The target is a nuclear transport factor 2 family protein from Bacillales.

Target sequence: MEVLLMDNFLKSNEMVNYPSAIEVFEQALAGFRANDPLPWITLLDDDALLELPFNPPGQPKRLSGKKAILSYFESLPASIDFESFSEVFIHSLDDRDWVVAELTAKGTIQASGKTYDNRYVIVMNTSEGQIRLQRDYFNPLTAIDS

Starting binder sequence: MSEEEREEILEEVKAFLRRKLGSFSKPLVKAIEEGDIEAIIKALMYIYAFGEEDLFERIKKYIEDILS

Folding the sequences together gives this model.
């Protein structure tokens, strides 16, 4: 009886078919590297929360819902031509639905022609392969040091 | 569907992509200008993801027309 319960438990866990938070993060990042944000857009849950704790005054620090997140995203690509996403470190957690990642995003600021170079810590929570929470920590001083 | 209507739809799609995706739109817009049908299908997926129902129906009809 105990062996059968353990075997069923292991088979049930092996049959989980939704991607982990690491896999979701990797799909989104691969899209951005290919100039294709569609994977990230598609993976956002309708009720996703985007947090931007270090956004400068006058800009949102929390965006609730996919529609609000996409409206905000519309403004970002128009201001920065992203050229690379590098120095990527992905930290696994005990919970497969959580990930912490570090990366460097480089590009050109359209208005000034100056180099954009920023380091990110991204915290992501997923549920059944959909992004429920994304929290982006970045250096806000890039706009002040213009 | 007239050639004028097709051209108008494609210009609206390109304008949408530039506005919503900024610099990320560049390779997709170029492929659309080169007549790449897979790029037009990709654009449809973006339009759906952004919830632009009117444009979605118009480009869907465009795709159906050129594949018929």

All structures and binding outcomes described here are predictions from a model, and none has been measured.

## Variant 1: K42Y

K42, in the binder's third helix, forms a salt bridge with target D36 and rests against target L38. Replacing it with tyrosine is predicted to be deleterious, and the model no longer places the binder reliably. Tyrosine could plausibly cover a leucine, but it has no positive charge to offer the aspartate, so the lost salt bridge is a likely cause. The starting design stays.

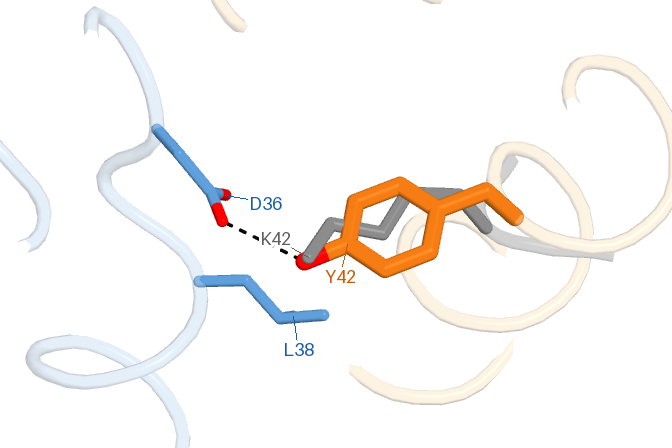
K42Y beside target D36 and L38, with the old side chain in gray, the new one in orange and target residues in blue. Each close-up shows one of several predicted models, with close polar atoms joined by dashes; the text follows the consensus of the predictions, so the two can differ.

## Variant 2: L21F and F50Y

Binder L21, in the first helix, grazes target P37, F73 and P77, while binder F50, in the third, lies against target I41 and L70. With phenylalanine at 21 and tyrosine at 50, the modelled interface deteriorates and the binding mode becomes uncertain. The added ring may crowd its neighbours, or the hydroxyl may sit poorly among aliphatic side chains. The two effects cannot be separated, and neither edit is kept.

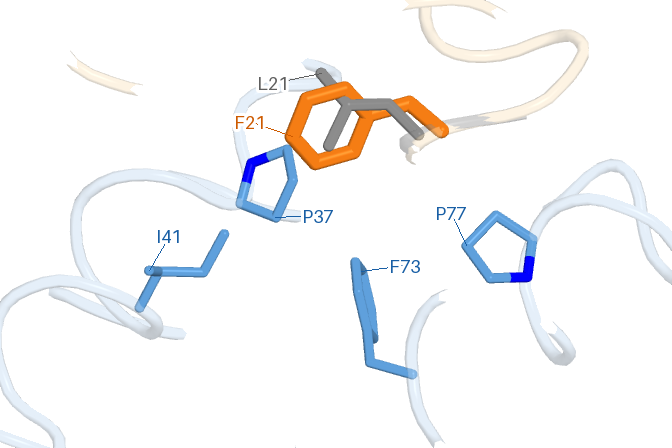
L21F near target P37, I41, F73 and P77, with the variant superimposed on the earlier design's pose.

## Variant 3: R19M and F24L

Binder R19, in the first helix, only brushes target E74. Binder F24, in the second, nestles among target F32, N35, P37, F73, P77 and F82. This variant is far less likely to bind, by the model, which finds no dependable placement for it. Leucine is hydrophobic but smaller than phenylalanine and not flat, so it may fill this aromatic- and proline-lined pocket poorly. The charge lost at 19 could also contribute.

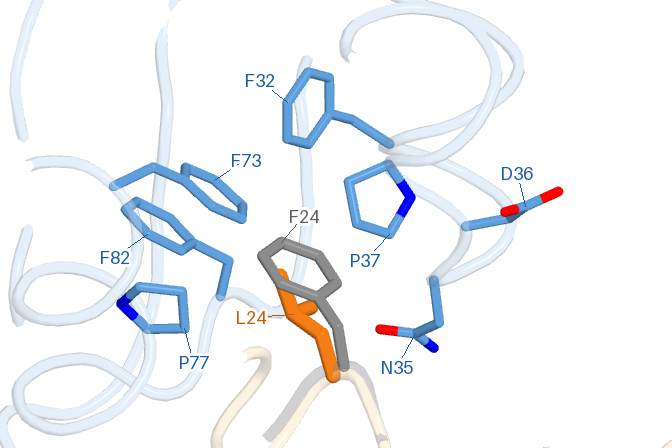
F24L among target F32, N35, D36, P37, F73, P77 and F82, overlaid on the earlier design's pose.

## Variant 4: M45Q and I66E

Binder M45, in the third helix, leans on target L38, and binder I66, in the fourth, has no lasting contact with the target. Both become more polar, and the predicted effect is positive. Q45 still lies against L38, and E66 makes no persistent contact, so the contacts do not explain the gain or say which edit supplies it. They do suggest that glutamine is long enough to cover L38 in methionine's place. Both edits are carried forward.

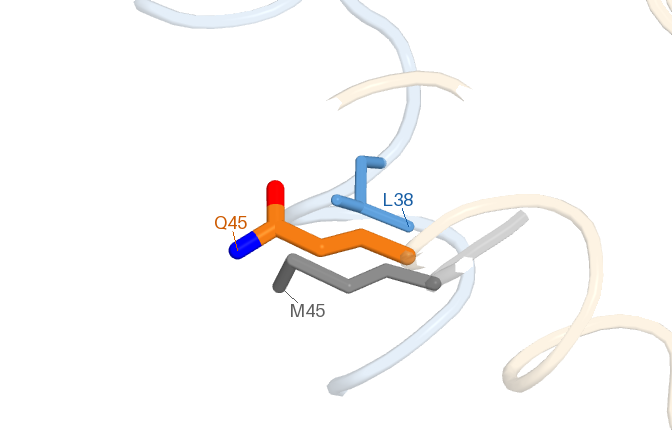
M45Q next to target L38.

## Variant 5: Y48K and I59L

Neither binder Y48, in the third helix, nor binder I59, in the fourth, touches the target consistently. With lysine at 48 and leucine at 59, the modelled interaction gets stronger. The new residues make no regular contact either. Both are good helix formers, so the pair may help the binder hold its shape, though that is only an inference. The best design so far now carries M45Q, Y48K, I59L and I66E.

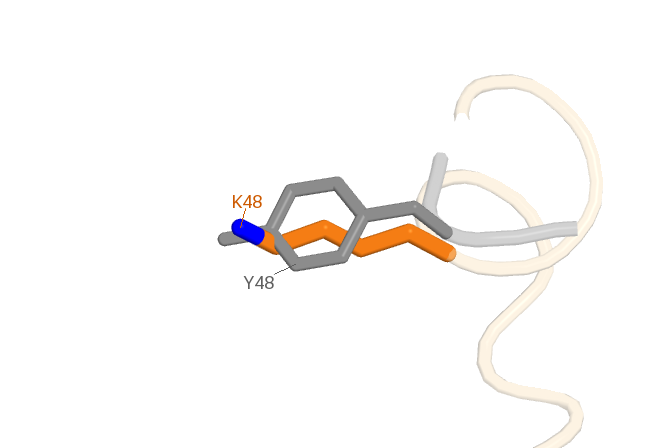
Y48K, with no target residue close enough to be drawn.

## Variant 6: R19K and F24N

In the best design so far, binder R19 skims target E74, and binder F24 sits against target F32, N35, P37, F73 and F82. The two edits are predicted to be strongly deleterious. K19 settles against E74, but N24 makes only glancing contact with target N35 and D81. Binder S23 leaves D81 and gains a hydrogen bond to target Q110, while binder P27 loses its contact with N35. A small polar side chain probably cannot anchor the second helix in the pocket, and the new contacts do not compensate.

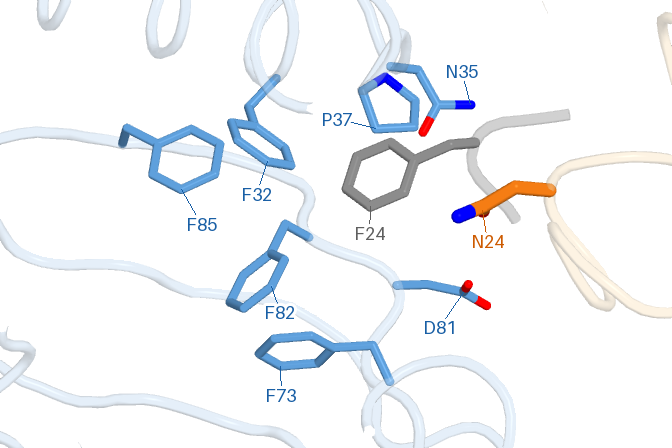
F24N with target F32, N35, P37, F73, D81, F82 and F85.

## Variant 7: K20H and K42L

Binder K20, in the first helix, lies along target E74 and forms a salt bridge with it, and binder K42 pairs with target D36 while touching L38. Changing them to histidine and leucine makes the modelled interaction much weaker, with no well-defined complex. Leucine is uncharged and histidine mostly so at neutral pH, so the likely cost is the removal of both charge pairs at once.

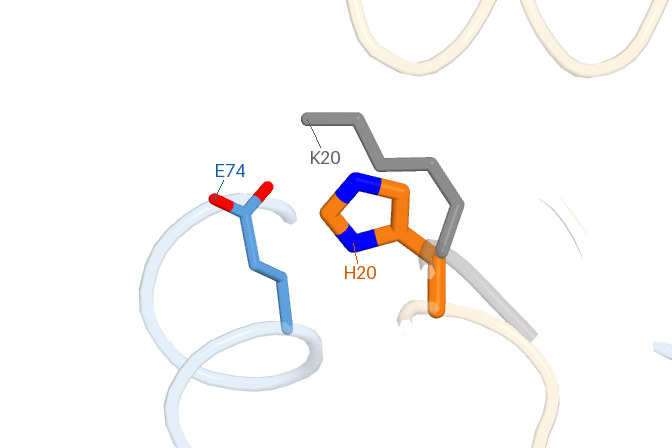
K20H beside target E74.

## Variant 8: F24H and Y46N

Binder F24 occupies the pocket around target F32, F73 and F82. Binder Y46, in the third helix, hydrogen-bonds to target D36 and the backbone of L38, and rests on P37, L38 and I41. The modelled interface deteriorates sharply with these edits, and the binder's position becomes unreliable. Histidine offers a smaller, more polar ring, and asparagine probably lacks the reach to combine hydrogen bonding with hydrophobic contact as tyrosine does. Either could account for the loss.

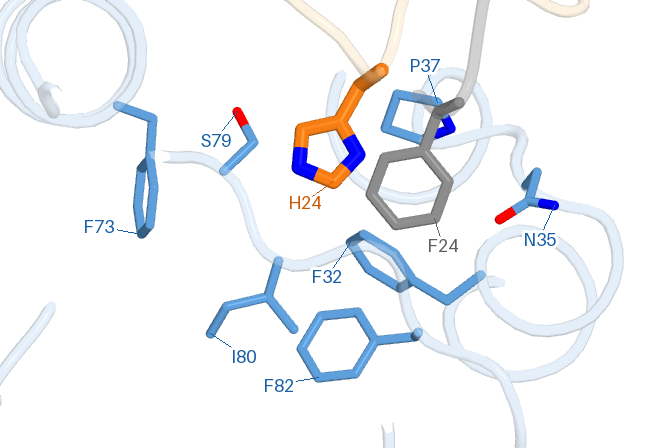
F24H with target F32, N35, P37, F73, S79, I80 and F82.

## Variant 9: R19Q and F24L

Glutamine replaces binder R19 at the fringe of target E74, and leucine replaces binder F24 in its pocket. The predicted effect is strongly negative, and the model cannot dock the variant with confidence. Methionine and glutamine at 19 give the same result alongside L24, which casts suspicion on the shared leucine, although both also remove a positive charge.

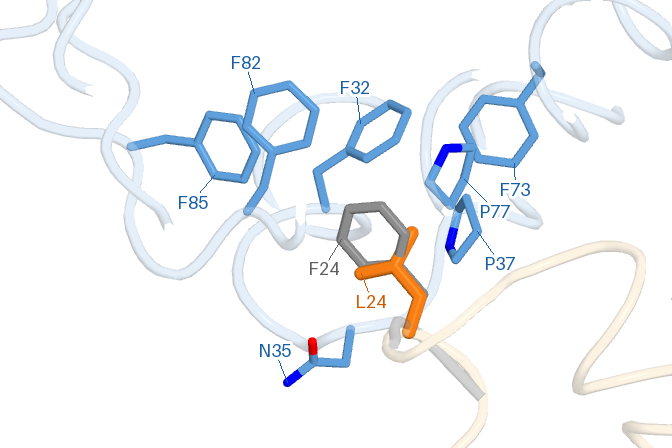
F24L, superimposed on the earlier design's pose, with target F32, N35, P37, F73, P77, F82 and F85.

## Variant 10: S23G

Binder S23, in the second helix, rests against target D81. Removing its side chain is predicted to be neutral. G23 makes only faint contact with target P77, D81 and Q110, so the serine's contact appears to contribute little, even though it adjoins the pocket. The best design so far keeps S23.

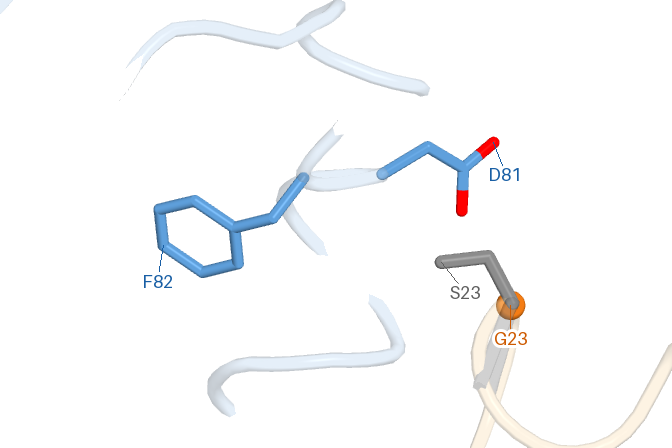
S23G near target D81 and F82.

## Variant 11: F24L and Q45I

Binder F24, in the aromatic pocket, becomes leucine, and binder Q45, against target L38, becomes isoleucine. By the model, this variant is much less likely to bind, and no trustworthy complex emerges. Isoleucine might suit a leucine neighbour, but any benefit fails to offset what is probably the cost of losing the ring at 24. Its own effect remains unknown.

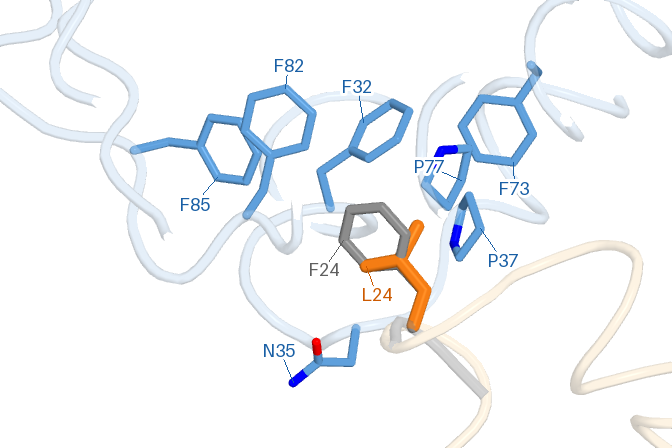
F24L with target F32, N35, P37, F73, P77, F82 and F85, shown on the earlier design's pose.

## Variant 12: K20R and F24L

Arginine replaces binder K20, the salt-bridge partner of target E74, and leucine replaces binder F24 among the target's aromatic rings. The modelled interaction gets far weaker, and the binder's placement is unresolved. Arginine keeps the charge and could in principle still pair with E74, which makes L24 the likelier cause.

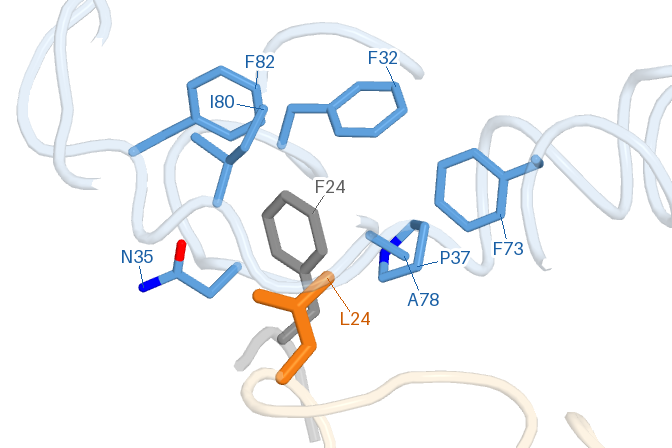
F24L with target F32, N35, P37, F73, A78, I80 and F82.

## Variant 13: K20I

Here the only edit is at binder K20, which both touches target E74 and pairs with its charge. Isoleucine is predicted to be deleterious. The binder stays docked and I20 still lies against E74, but the salt bridge is gone. Nonpolar contact with the glutamate therefore seems insufficient without the positive charge, and K20 stays.

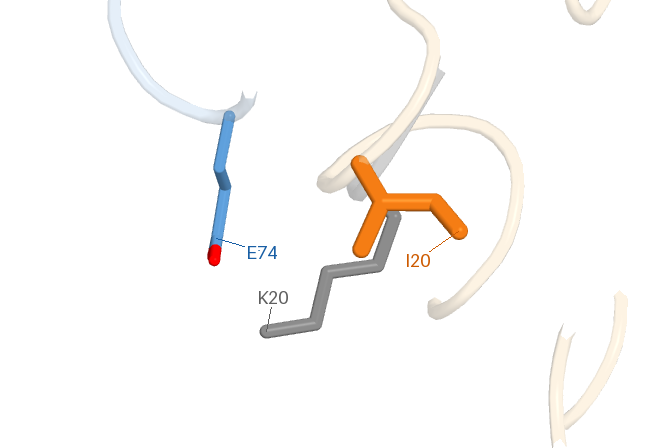
K20I beside target E74.

## Variant 14: F24Y and K42E

Binder F24, lodged against target F32, F73 and F82, gains a hydroxyl, and binder K42, paired with target D36, reverses its charge. The predicted effect is large and negative, leaving no credible binding mode. Glutamate should repel D36, and the hydroxyl may be hard to accommodate in a mostly nonpolar pocket. Since the charge reversal could suffice, this variant does not settle whether tyrosine fits at 24.

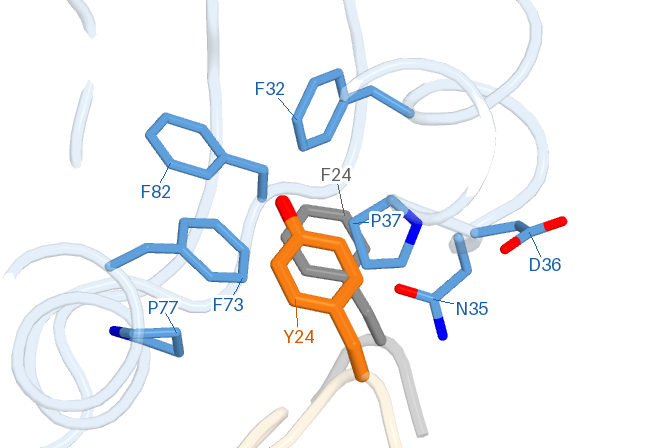
F24Y among target F32, N35, D36, P37, F73, P77 and F82.

## Variant 15: F24L and P27I

Both edits fall in the binder's second helix, where F24 fills the pocket and P27 touches target N35. The modelled interface deteriorates greatly, and the model is unsure where the binder sits. Replacing proline could alter the local backbone, but every variant with L24 up to this point fares similarly, so little can be inferred about I27.

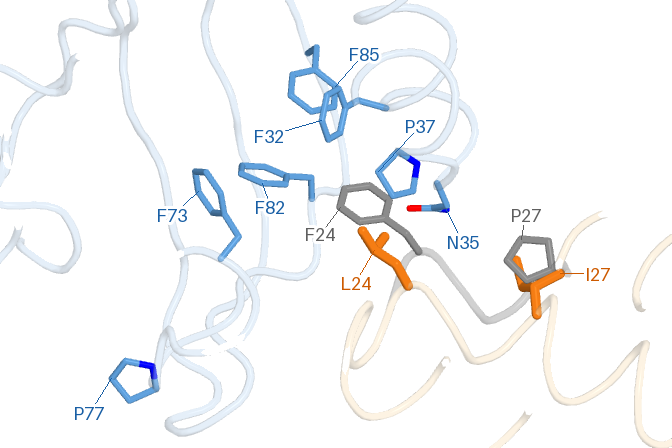
F24L and P27I with target F32, N35, P37, F73, P77, F82 and F85.

## Variant 16: F24L

Leucine now replaces binder F24, the neighbour of target F32, N35, P37, F73 and F82, with no accompanying edit. The change is predicted to be strongly deleterious, and again the binder has no reliable placement. This edit is thus enough to account for the earlier losses in variants containing it. Hydrophobicity alone appears inadequate, and the pocket probably needs the broad, flat face of the phenyl ring.

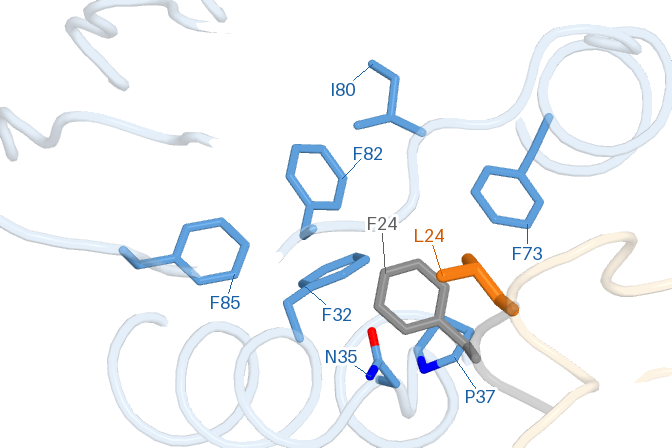
F24L with target F32, N35, P37, F73, I80, F82 and F85.

## Variant 17: F24M and A49R

Methionine replaces binder F24 in the pocket, and arginine replaces binder A49, which lightly touches target L38, I41 and L70 from the third helix. The variant is far less likely to bind, by the model, and its orientation on the target is uncertain. Flexible methionine may be a poor substitute for a rigid ring, and arginine brings bulk and charge to a hydrophobic patch. Neither explanation can be singled out.

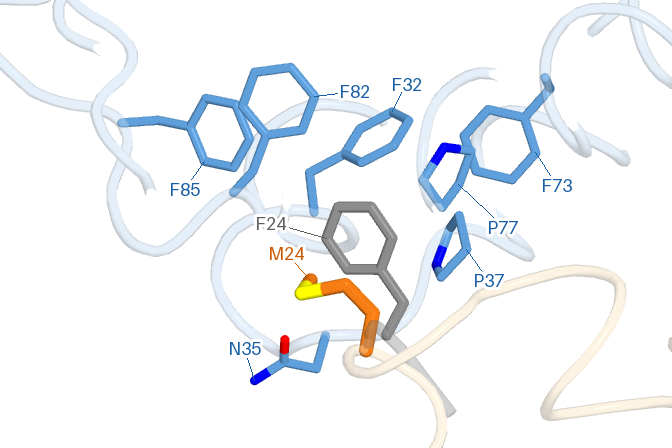
F24M, overlaid on the earlier design's pose, with target F32, N35, P37, F73, P77, F82 and F85.

## Variant 18: I47A

Binder I47 follows Y46 in the third helix but has no sustained contact with the target. Shortening it to alanine is predicted to be beneficial. A47 has no such contact either, so the benefit is presumably indirect. Alanine favors a helix more than branched isoleucine does and may let the neighbouring interface residues settle better. The edit is kept.

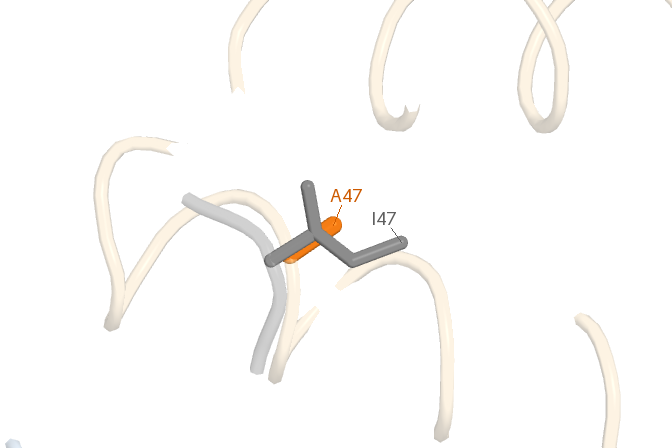
I47A, with no target residue near enough to be shown.

## The final design

Variant 18 is the best design overall, carrying M45Q, I47A, Y48K, I59L and I66E. Its modelled interface is confident, and it is predicted to be far more likely to bind than the starting design.

Final binder sequence: MSEEEREEILEEVKAFLRRKLGSFSKPLVKAIEEGDIEAIIKALQYAKAFGEEDLFERLKKYIEDELS

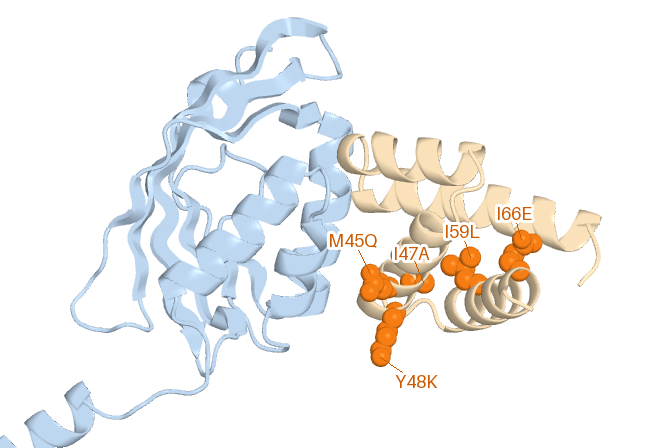
The final complex, with the target in pale blue, the binder in pale orange and side chains that differ from the start as orange spheres.

## What this target wants

The predictions favor, above all, phenylalanine at binder position 24, set among target F32, N35, P37, F73, P77 and F82. Leucine there is enough to undo the modelled complex. Variants with asparagine, histidine, tyrosine or methionine also fare much worse, though each carries a second edit.

They also favor positive charges at binder positions 20 and 42, where lysines pair with target E74 and D36. Uncharged or acidic replacements are best avoided. Binder Y46 supplies hydrogen bonds to target D36 and the L38 backbone while covering P37 and L38, and binder F50 covers target I41 and L70. Both are worth keeping, although neither is edited alone, and the same holds for binder P27 against target N35. The hydrophobic patch near binder A49 is probably a poor place for bulky, charged side chains.

There is more freedom at binder position 23, where glycine does about as well as serine, and at 45, where glutamine maintains the contact with target L38. Of the retained edits, only M45Q is at a residue in steady contact with the target. The predictions therefore favor preserving the aromatic anchors and both salt bridges while refining the helices that support them.